An arginine on a β-strand stands at the centre of this site on a bacterial UPF0033 domain-containing protein. It offers a partner a backbone to pair with, a long aliphatic stem to lie against and a charged tip. The binder is an antibody Fv. All structures and effects on binding described here are computed, so they are plausible estimates rather than measurements.

Target: MTQGPKVVNPDKHIDCIGLFCPMPIVKTREAMREMVLGQVLEMLSDDPGSDPDMRVWAERSGNELLEVSRARAIYRFLVRKTR

Starting design: VH: EVQLVESGGGLVQPGGSLRLSCAASGFNFSTSFMNWVRQAPGKGLEWVGEILDRFGDYTTHYAESVKGRFTISRDDSKNSLYLQMNSLKTEDTAVYYCARELVIILSPGGYREQMGPWGQGTTVTVSS VL: DIVMTQTPLSLSVTPGQPASISCKSSQSLLGGDGIIYLNWVLQKPGQSPQRLIYEASNRASGVPDRFSGSGSGTDFTLKISRVEAEDVGVYYCMQDLKHLTFGQGTKLEIK

Modelled complex:
């Protein structure tokens, strides 16, 4: 398996569309508790505050933020559980 | 390499049916919103409809001109988008394109667009 | 639906001269995230459409810097500082705040 495509298939998905700060972060933490190390969480949010919040949370929690992307105003976060 | 390839166009009589396919490769199809766009001979681009991804519950929306006659579907396991066209009319004559909605990567690697590819198109001709 | 209106619908330009195309939307294209969801698309003769500008002013990869976009709210402009022969085709503004809608197109020709 090469790393050239950079496509990551998530192990768990949570839908935070319609939720506002701090709920996308809260849901992310809850989902991560149920995951094993190395698994990838996908979180969707239409709250633009989720972008800076997820970056701070991932740094402080020690988990790896693999990608942040956007289609229309829907933000997609891929996070690997590393702690 | 990002590619979209439409197929299934042809000549059909009014009232007939036709199914178009779009094969996708080189990008994450399962997390992409997909669109059908058409262009009648000598005319501008016209949006036909969209289908959201799995997280948007595969919700579809259609232009008023095709609502009730056209159905968009997708098969993420085959990276394929479909357009079922029923009750075709002469005004449906056009080149049909499938198109990926624009995705912006915010990180890693800095802010950048991912190329929103358009297919080469497939021609549908509805005439007696 | 968000209606997109372009002017002019046809433009004939001497090579090396500038060109300007206007686009108006029936409602603001400013999203709640502060992003302007306005795109410019070029369809060259015999080719599929290609994106030139996204977010009103950002050039897509590979697009020459003689193309620039500007505008806010409901009024947008595409400018070509010096038109070249390869720029011929039909230019569309397109919004993606909601489902896609296109302007009528502006045909650019060399005279």
């Amino acid at each position: 398996m090469t790393q050239g495509p950079k496509v990551v298939n998530p192990d768990k998905h949570i839908d935070c569309i319609g939720l506002f700060c701090p709920m996308p972060i809260v849901k992310t933490r809850e989902a991560m508790r149920e995951m094993v190390l190395g698994q990838v969480l996908e979180m969707l949010s239409d709250d633009p505050g989720s972008d800076p919040d997820m970056r701070v949370w991932a740094e402080r929690s020690g988990n790896e933020l693999l990608e942040v992307s956007r289609a229309r105003a829907i933000y997609r976060f891929l996070v690997r559980k590393t702690r | 390499e990002v590619q979209l390839v439409e197929s299934g166009g042809g000549l059909v009589q009014p009232g007939g049916s036709l199914r178009l396919s779009c094969a996708a490769s080189g990008f994450n199809f399962s997390t992409s919103f997909m669109n059908w766009v058409r262009q009648a001979p000598g005319k501008g681009l016209e949006w036909v409809g969209e289908i959201l991804d799995r997280f948007g519950d595969y919700t579809t929306h259609y232009a008023e001109s095709v609502k009730g006659r056209f159905t968009i579907s997708r098969d993420d396991s085959k990276n394929s988008l479909y357009l079922q066209m029923n009750s075709l009319k002469t005004e449906d004559t056009a080149v049909y394109y499938c198109a990926r909605e624009l995705v912006i990567i915010l990180s890693p690697g800095g802010y950048r667009e991912q190329m929103g590819p358009w297919g080469q198109g497939t021609t549908v001709t509805v005439s007696s | 639906d968000i209606v997109m209106t372009q002017t002019p619908l046809s433009l004939s330009v001497t090579p090396g001269q500038p060109a300007s195309i206007s686009c108006k939307s029936s409602q603001s294209l400013l999203g709640g995230d502060g992003i302007i969801y306005l795109n410019w698309v070029l369809q060259k003769p015999g080719q599929s459409p290609q994106r030139l500008i996204y977010e009103a002013s950002n050039r897509a990869s590979g697009v020459p810097d003689r193309f620039s976009g500007s505008g806010s709210g409901t009024d947008f402009t595409l400018k070509i500082s010096r038109v070249e022969a390869e720029d011929v085709g039909v230019y569309y503004c397109m919004q993606d705040l909601k489902h896609l809608t296109f302007g009528q197109g502006t045909k650019l020709e060399i005279k």

Binder residues carry H: for the heavy chain or L: for the light chain, and target residues have no prefix. Numbering runs sequentially along each chain.

The central arginine is R70. In the starting model, CDR-H3 runs alongside its strand, with H:I104 making a backbone hydrogen bond to R70 while H:L106 and H:S107 pair with V68. L:I35, L:Y37 and L:E55 surround the R70 side chain. In the adjoining loop, R72 forms salt bridges with H:E50 and H:E101, and farther across the sheet H:F55 covers H13, E42 and L44.

The mutant H:L106→I comes out ahead of the starting design in the prediction. Isoleucine keeps the backbone bond to V68 and the packing against V68, S69 and Y75, while new hydrogen bonds join H:S107 to R55 and H:Y111 to R70. A β-branched side chain favors an extended backbone and may settle this stretch of CDR-H3 against the strand. The mutant becomes the running best.

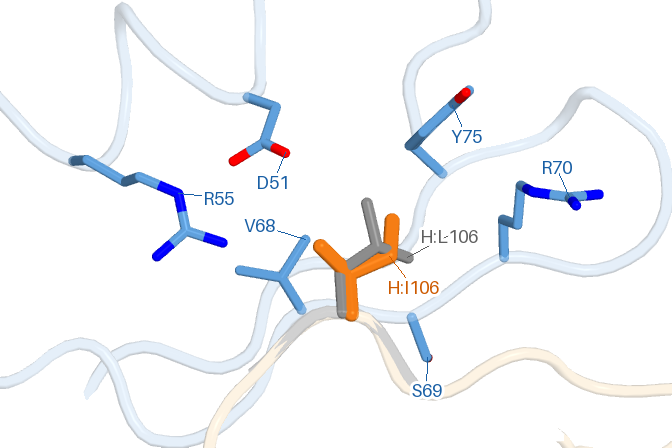
H:L106→I beside V68, S69 and Y75, with the old side chain gray, the new one orange and target residues blue. Each close-up shows one of several predicted models, with close polar atoms joined by dashes; the text follows the consensus of the predictions, so the two can differ.

H:R54→H/H:L102→S is predicted to weaken binding greatly, and neither change is kept. In CDR-H2, histidine makes a hydrogen bond to H13, which the arginine only grazed. In CDR-H3, serine stays at the fringe of R70 and A71, as leucine did. These contacts do not explain the loss.

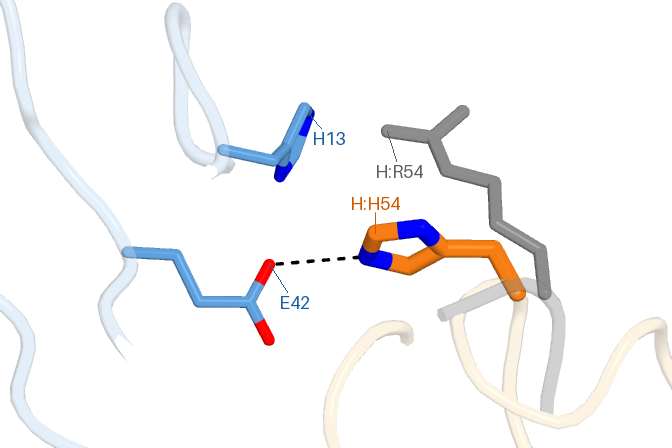
H:R54→H near H13 and E42.

H:F33→Y/H:P108→N/L:Y37→N falls far behind the running best in the prediction. In CDR-L1, the tyrosine lay against R70, R72 and A73 and hydrogen-bonded to them, whereas the short asparagine holds none of them. H:N108 gives up the proline's contact with E67, the ring at H:33 moves from I74 to R72, and H:S107 loses its bonds to R55 and V68. Removing the light-chain ring is a likely cause, although its share cannot be separated from the others.

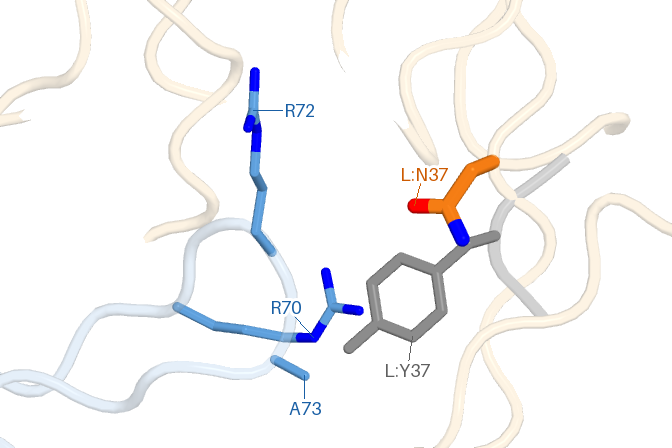
L:Y37→N with R70, R72 and A73.

With H:F33→W/H:F55→A, predicted binding strengthens. In CDR-H1, phenylalanine touched only I74, while the broader indole spans A71, R72 and I74. In CDR-H2, alanine withdraws from H13 and E42 but still meets L44. Better coverage of the target loop may help, as may taking a hydrophobic ring off polar residues, and the gain comes despite H:D53 now lying near the like-charged E42. Both changes enter the running best.

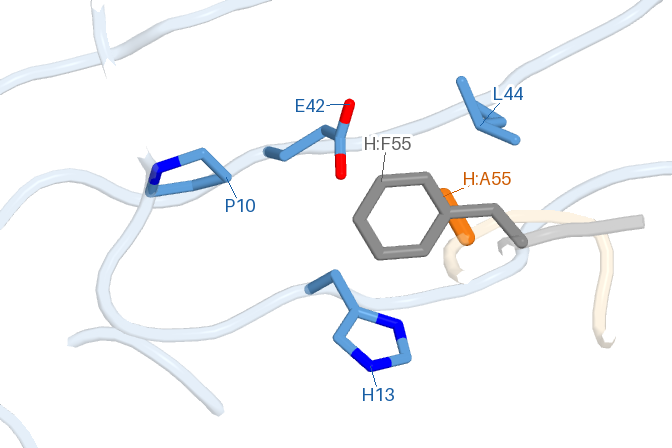
H:F55→A facing H13, E42 and L44.

The prediction puts H:V103→D/H:P108→Y/L:I35→W far behind. Beforehand, the valine skirted S69, R70 and A71, the proline rested on E67 and the isoleucine lay against R70. The mutant cannot be placed reliably on the target, so its contacts are unknown. A new charge beside the paired strand, a freer backbone or crowding at R70 could each contribute.

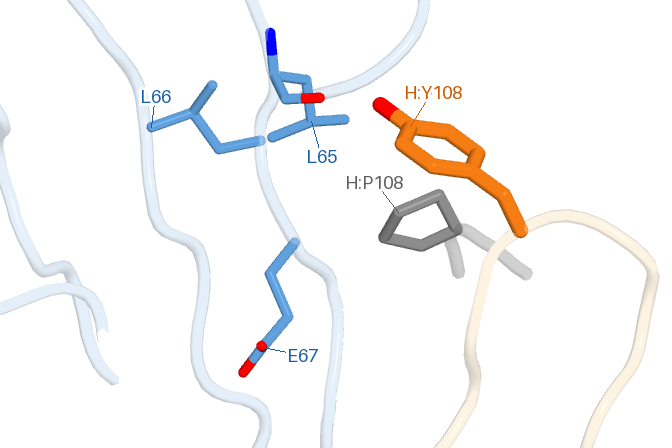
H:P108→Y laid onto the earlier design's pose, near L65, L66 and E67.

H:I105→H/L:I35→Q/L:Y37→W is predicted to weaken binding sharply. Histidine remains peripheral, and glutamine adds a hydrogen bond to R70 while preserving the packing there. Tryptophan still covers R70, R72 and A73 but lacks the tyrosine's hydrogen bonds to R70 and the R72 backbone. Packing of H:P108 on E67 and L:D33 on Y75 also lapses. This suggests that aromatic surface alone is insufficient at L:37.

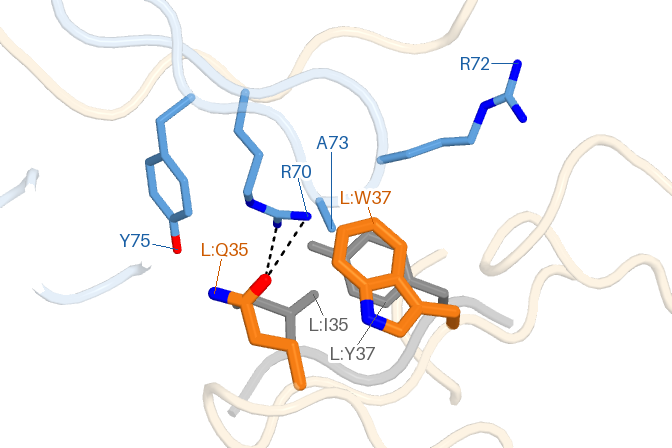
L:Y37→W and L:I35→Q around R70, R72, A73 and Y75.

L:Y37→W/L:E55→Q comes out far behind in the prediction. The indole again packs without the tyrosine's hydrogen bonds, and the neutral glutamine in CDR-L2 gives up the salt bridge to R70. L:D33 forms a bridge to that arginine instead, but stops packing on Y75. Either change could be costly, since each removes polar contacts from the same part of the site.

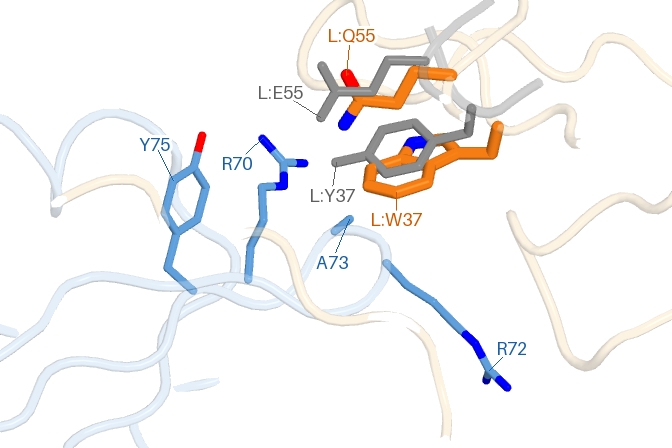
L:Y37→W and L:E55→Q with R70, R72, A73 and Y75.

For H:A55→Y/H:I106→L, the predicted result is much weaker binding. Tyrosine returns a ring to H13, E42 and L44, and H:W33 loses touch with A71. Leucine keeps the backbone bond to V68 but drops the packing that isoleucine makes on R70 in the running best. The mutant largely undoes earlier favorable changes, which probably accounts for the loss.

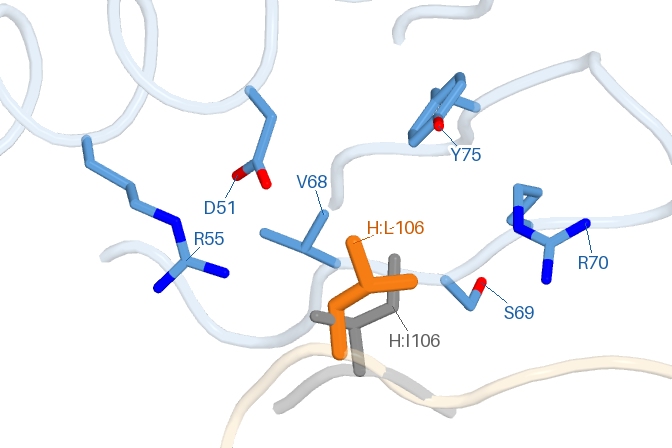
H:I106→L among V68, S69, R70 and Y75.

H:I104→Y comes out behind in the prediction. Like isoleucine, tyrosine pairs with the R70 backbone and packs against that residue, but the hydrogen bond from L:Y37 to R70 disappears. The phenol may fit less comfortably among the groups surrounding the arginine.

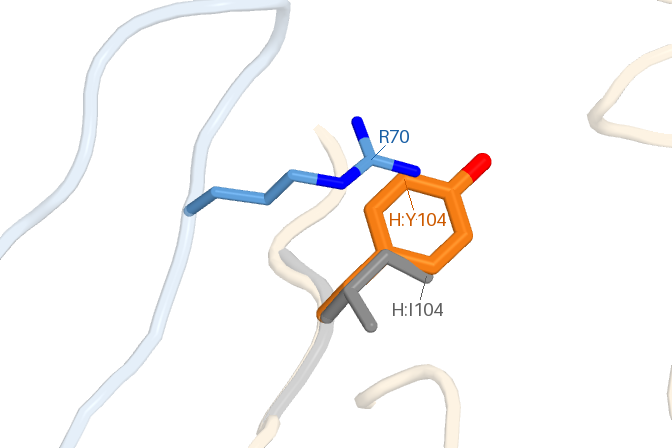
H:I104→Y beside R70.

H:R54→H/H:L102→Q/H:I104→F comes out about level in the prediction, so the running best stands. Histidine packs on H13 where arginine had been hydrogen-bonding, glutamine remains marginal, and phenylalanine preserves the contacts of H:104 with R70. L:Y37 loses both its bond to R70 and its packing there without a net penalty, so that bond alone is unlikely to explain the result for H:Y104. Histidine at H:54 also looks tolerable here, which casts some suspicion on its earlier partner, H:S102, though the backgrounds differ.

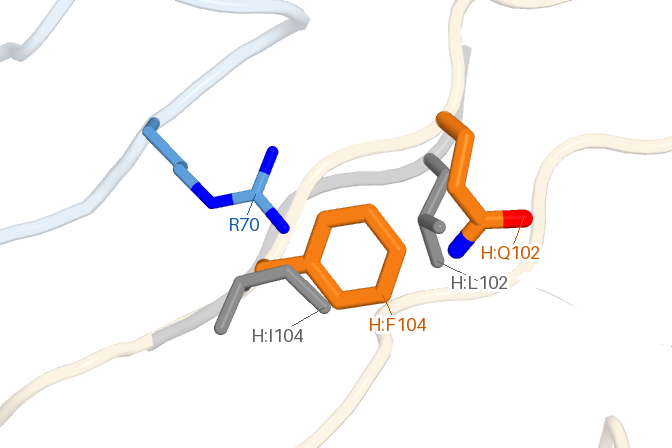
H:I104→F and H:L102→Q near R70.

A large loss of binding is predicted for H:I105→R/H:S107→T. Arginine only brushes E67, V68 and S69, as isoleucine did, and finds no salt bridge. Threonine retains a hydroxyl yet loses the serine's hydrogen bond to R55 and its backbone pairing with V68. Neighboring contacts go too, including H:P108 with E67 and H:Y111 with R70. The loop may have little room for a branched side chain at H:107.

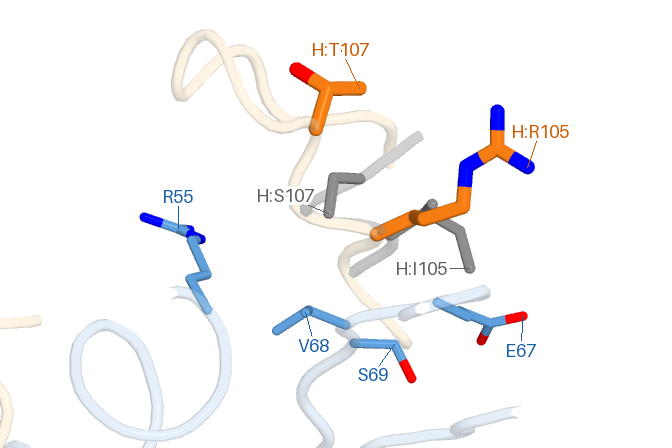
H:I105→R and H:S107→T alongside R55, E67, V68 and S69.

H:A55→Y/H:Y111→W lands far behind in the prediction. The new tyrosine trades L44 for P10, H13 and E42, with a backbone hydrogen bond to H13, and H:W33 again slips off A71. In CDR-H3, tryptophan loses the hydrogen bond to R70 and finds no lasting replacement. Extra contact at H:55 once more accompanies a poorer result, although H:W111 may share responsibility.

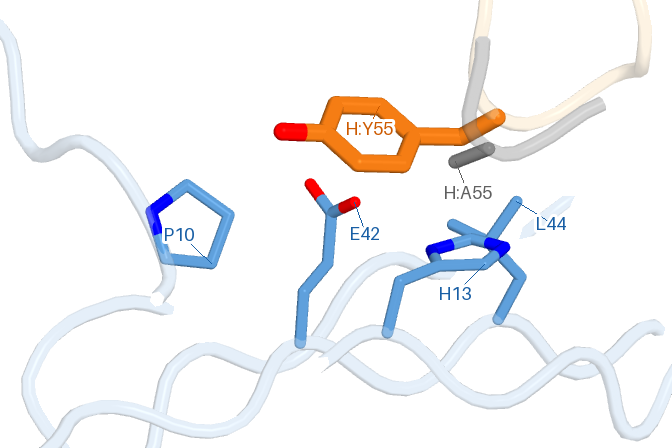
H:A55→Y with P10, H13, E42 and L44.

H:N28→D/H:M115→K/L:D33→N is predicted to strengthen binding, and all three changes are carried forward. In CDR-L1, asparagine keeps the hydrogen bond to Y75 and shifts its packing from Y75 to P48. In CDR-H1, aspartate loses a bond to N9 and loosens against V7, while H:115 makes no persistent contact in either form. H:D53 is no longer close to E42, but H:A55 leaves L44 and L:Y37 loses its bond to R70. Reduced charge repulsion could contribute, though the contacts single out no cause.

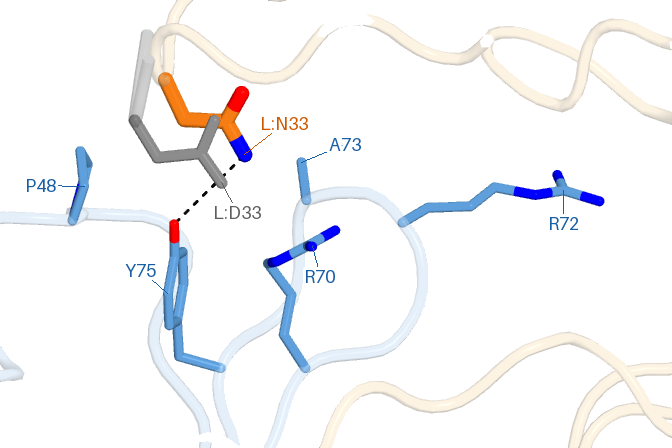
L:D33→N near P48, R70 and Y75.

H:L102→Y comes out behind the new running best in the prediction. Neither side chain does more than skim the target. Around it, H:N35 gains a hydrogen bond to R72 and H:R54 meets H13, but H:W33 comes off R72 and H:D53 approaches E42 again. The cost therefore seems indirect, perhaps arising from rearrangement within the binder.

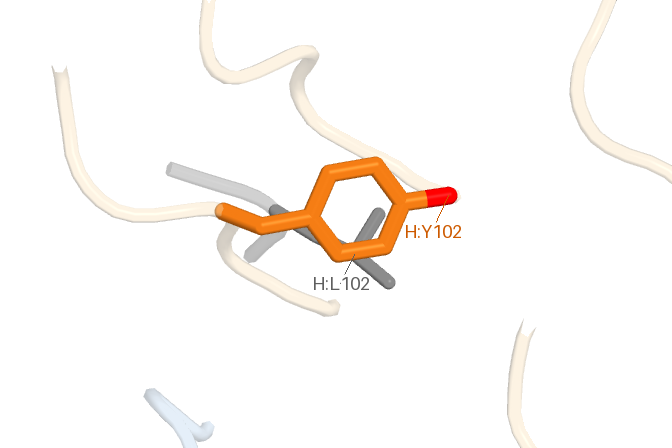
H:L102→Y, with no target residue close enough to be drawn.

Predicted binding weakens greatly with H:R54→Y/H:E101→D/H:Y111→W. Tyrosine gains a hydrogen bond to E42 and aspartate maintains the salt bridge to R72, while tryptophan again lets go of R70. The binder shifts on the target, separating H:W33 from I74 and breaking the bond from L:N33 to Y75. Reaching R72 with a shorter acid might force that movement, but the other changes could also drive it.

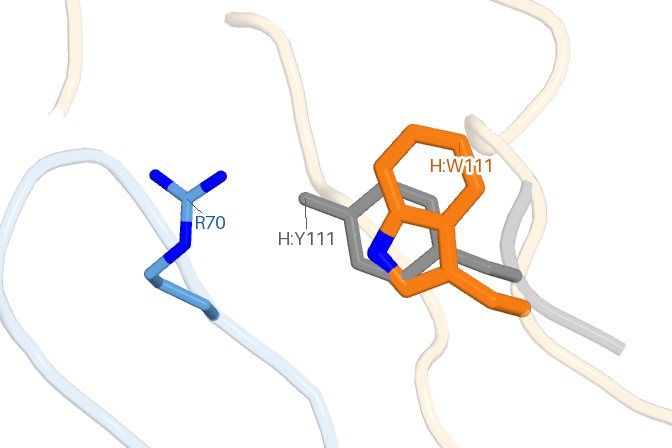
H:Y111→W near R70.

H:I106→Y/H:S107→V falls behind in the prediction. Tyrosine keeps the pairing with V68, extends its packing to S69 and R70, and hydrogen-bonds to R70 as H:Y111 ceases to. Valine abandons the serine's bonds to R55 and V68. The added surface at H:106 apparently does not repay those losses.

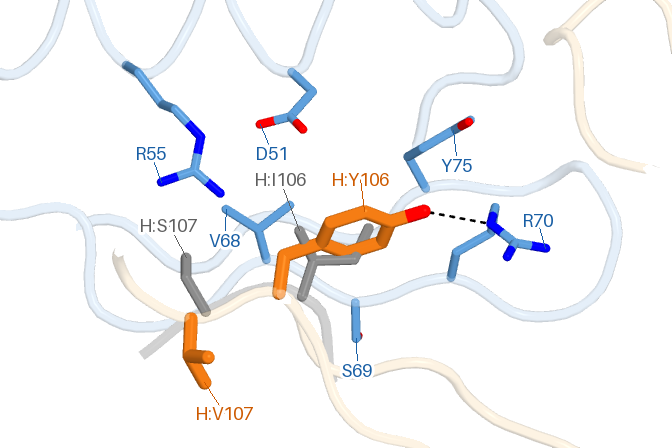
H:I106→Y and H:S107→V with R55, V68, R70 and Y75.

H:I106→R/H:S107→I is predicted to weaken binding. Arginine stays paired with V68 but leaves Y75 for a salt bridge with D51 on the helix, which also brings it close to the positive R55. H:Y111 switches from R70 to D51, and isoleucine at H:107 makes neither of the serine's bonds. Repulsion and lost pairing plausibly outweigh the new bridge.

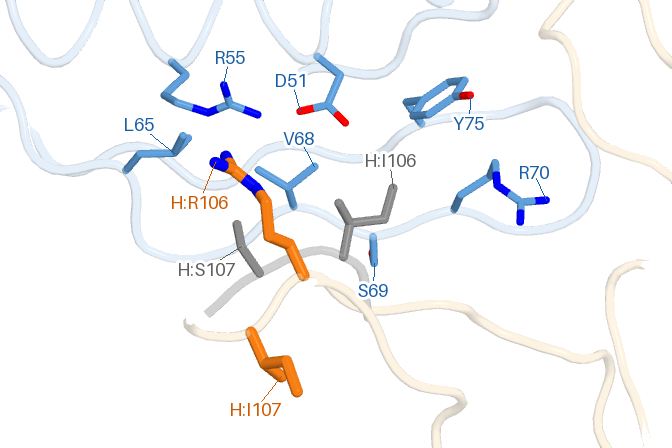
H:I106→R and H:S107→I near D51, R55, V68 and Y75.

H:L102→Y/H:I105→V/H:S107→I comes out far behind in the prediction. The first two positions remain at the edge of the interface. Isoleucine again forfeits the bonds to R55 and V68, H:Y111 releases R70, and H:D53 nears E42. Since H:Y102 is unfavorable alone, its cost may add to that of replacing the serine.

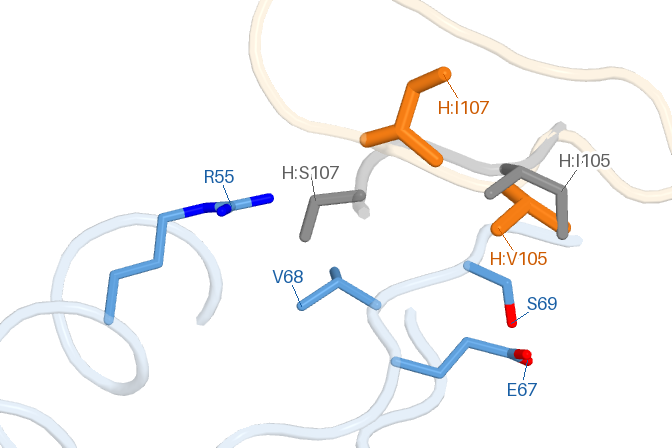
H:I105→V and H:S107→I beside R55, E67, V68 and S69.

The best design overall is H:N28→D/H:F33→W/H:F55→A/H:L106→I/H:M115→K/L:D33→N. It comes out far ahead of the starting design in the prediction, and its interface is modelled with confidence.

Final design: VH: EVQLVESGGGLVQPGGSLRLSCAASGFDFSTSWMNWVRQAPGKGLEWVGEILDRAGDYTTHYAESVKGRFTISRDDSKNSLYLQMNSLKTEDTAVYYCARELVIIISPGGYREQKGPWGQGTTVTVSS VL: DIVMTQTPLSLSVTPGQPASISCKSSQSLLGGNGIIYLNWVLQKPGQSPQRLIYEASNRASGVPDRFSGSGSGTDFTLKISRVEAEDVGVYYCMQDLKHLTFGQGTKLEIK

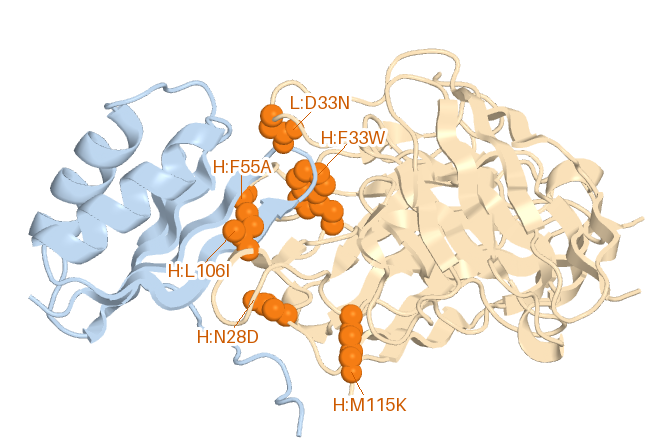
The final complex, with the target pale blue, the binder pale orange and the side chains that differ from the start as orange spheres.

The predictions favor a binder that pairs its backbone with the target strand at V68 and R70, using H:104, H:106 and H:107. Isoleucine suits H:106 better than leucine. It also suits H:104, where phenylalanine appears tolerable and tyrosine is unfavorable. At H:107 the preference is for a small serine that can also reach R55. Every mutant with a branched residue there loses the serine's bonds and falls behind, though each carries other changes.

Around the target's arginines, the favored arrangement sets L:E55 against R70 and H:E50 and H:E101 against R72. L:I35 packs along R70, H:Y111 hydrogen-bonds to it, and L:Y37 bonds to the R72 backbone. A broad tryptophan at H:33 over R72 and I74 is favored together with a small alanine at H:55, and a neutral asparagine at L:33 fits beside P48 and Y75 as part of a favorable combination.

The predictions argue against tyrosine at H:102 even though it scarcely meets the target. Less certainly, because the changes come in groups, they also discourage tryptophan at L:37 or H:111, a ring restored at H:55, and shortening or neutralizing the glutamates that hold the arginines.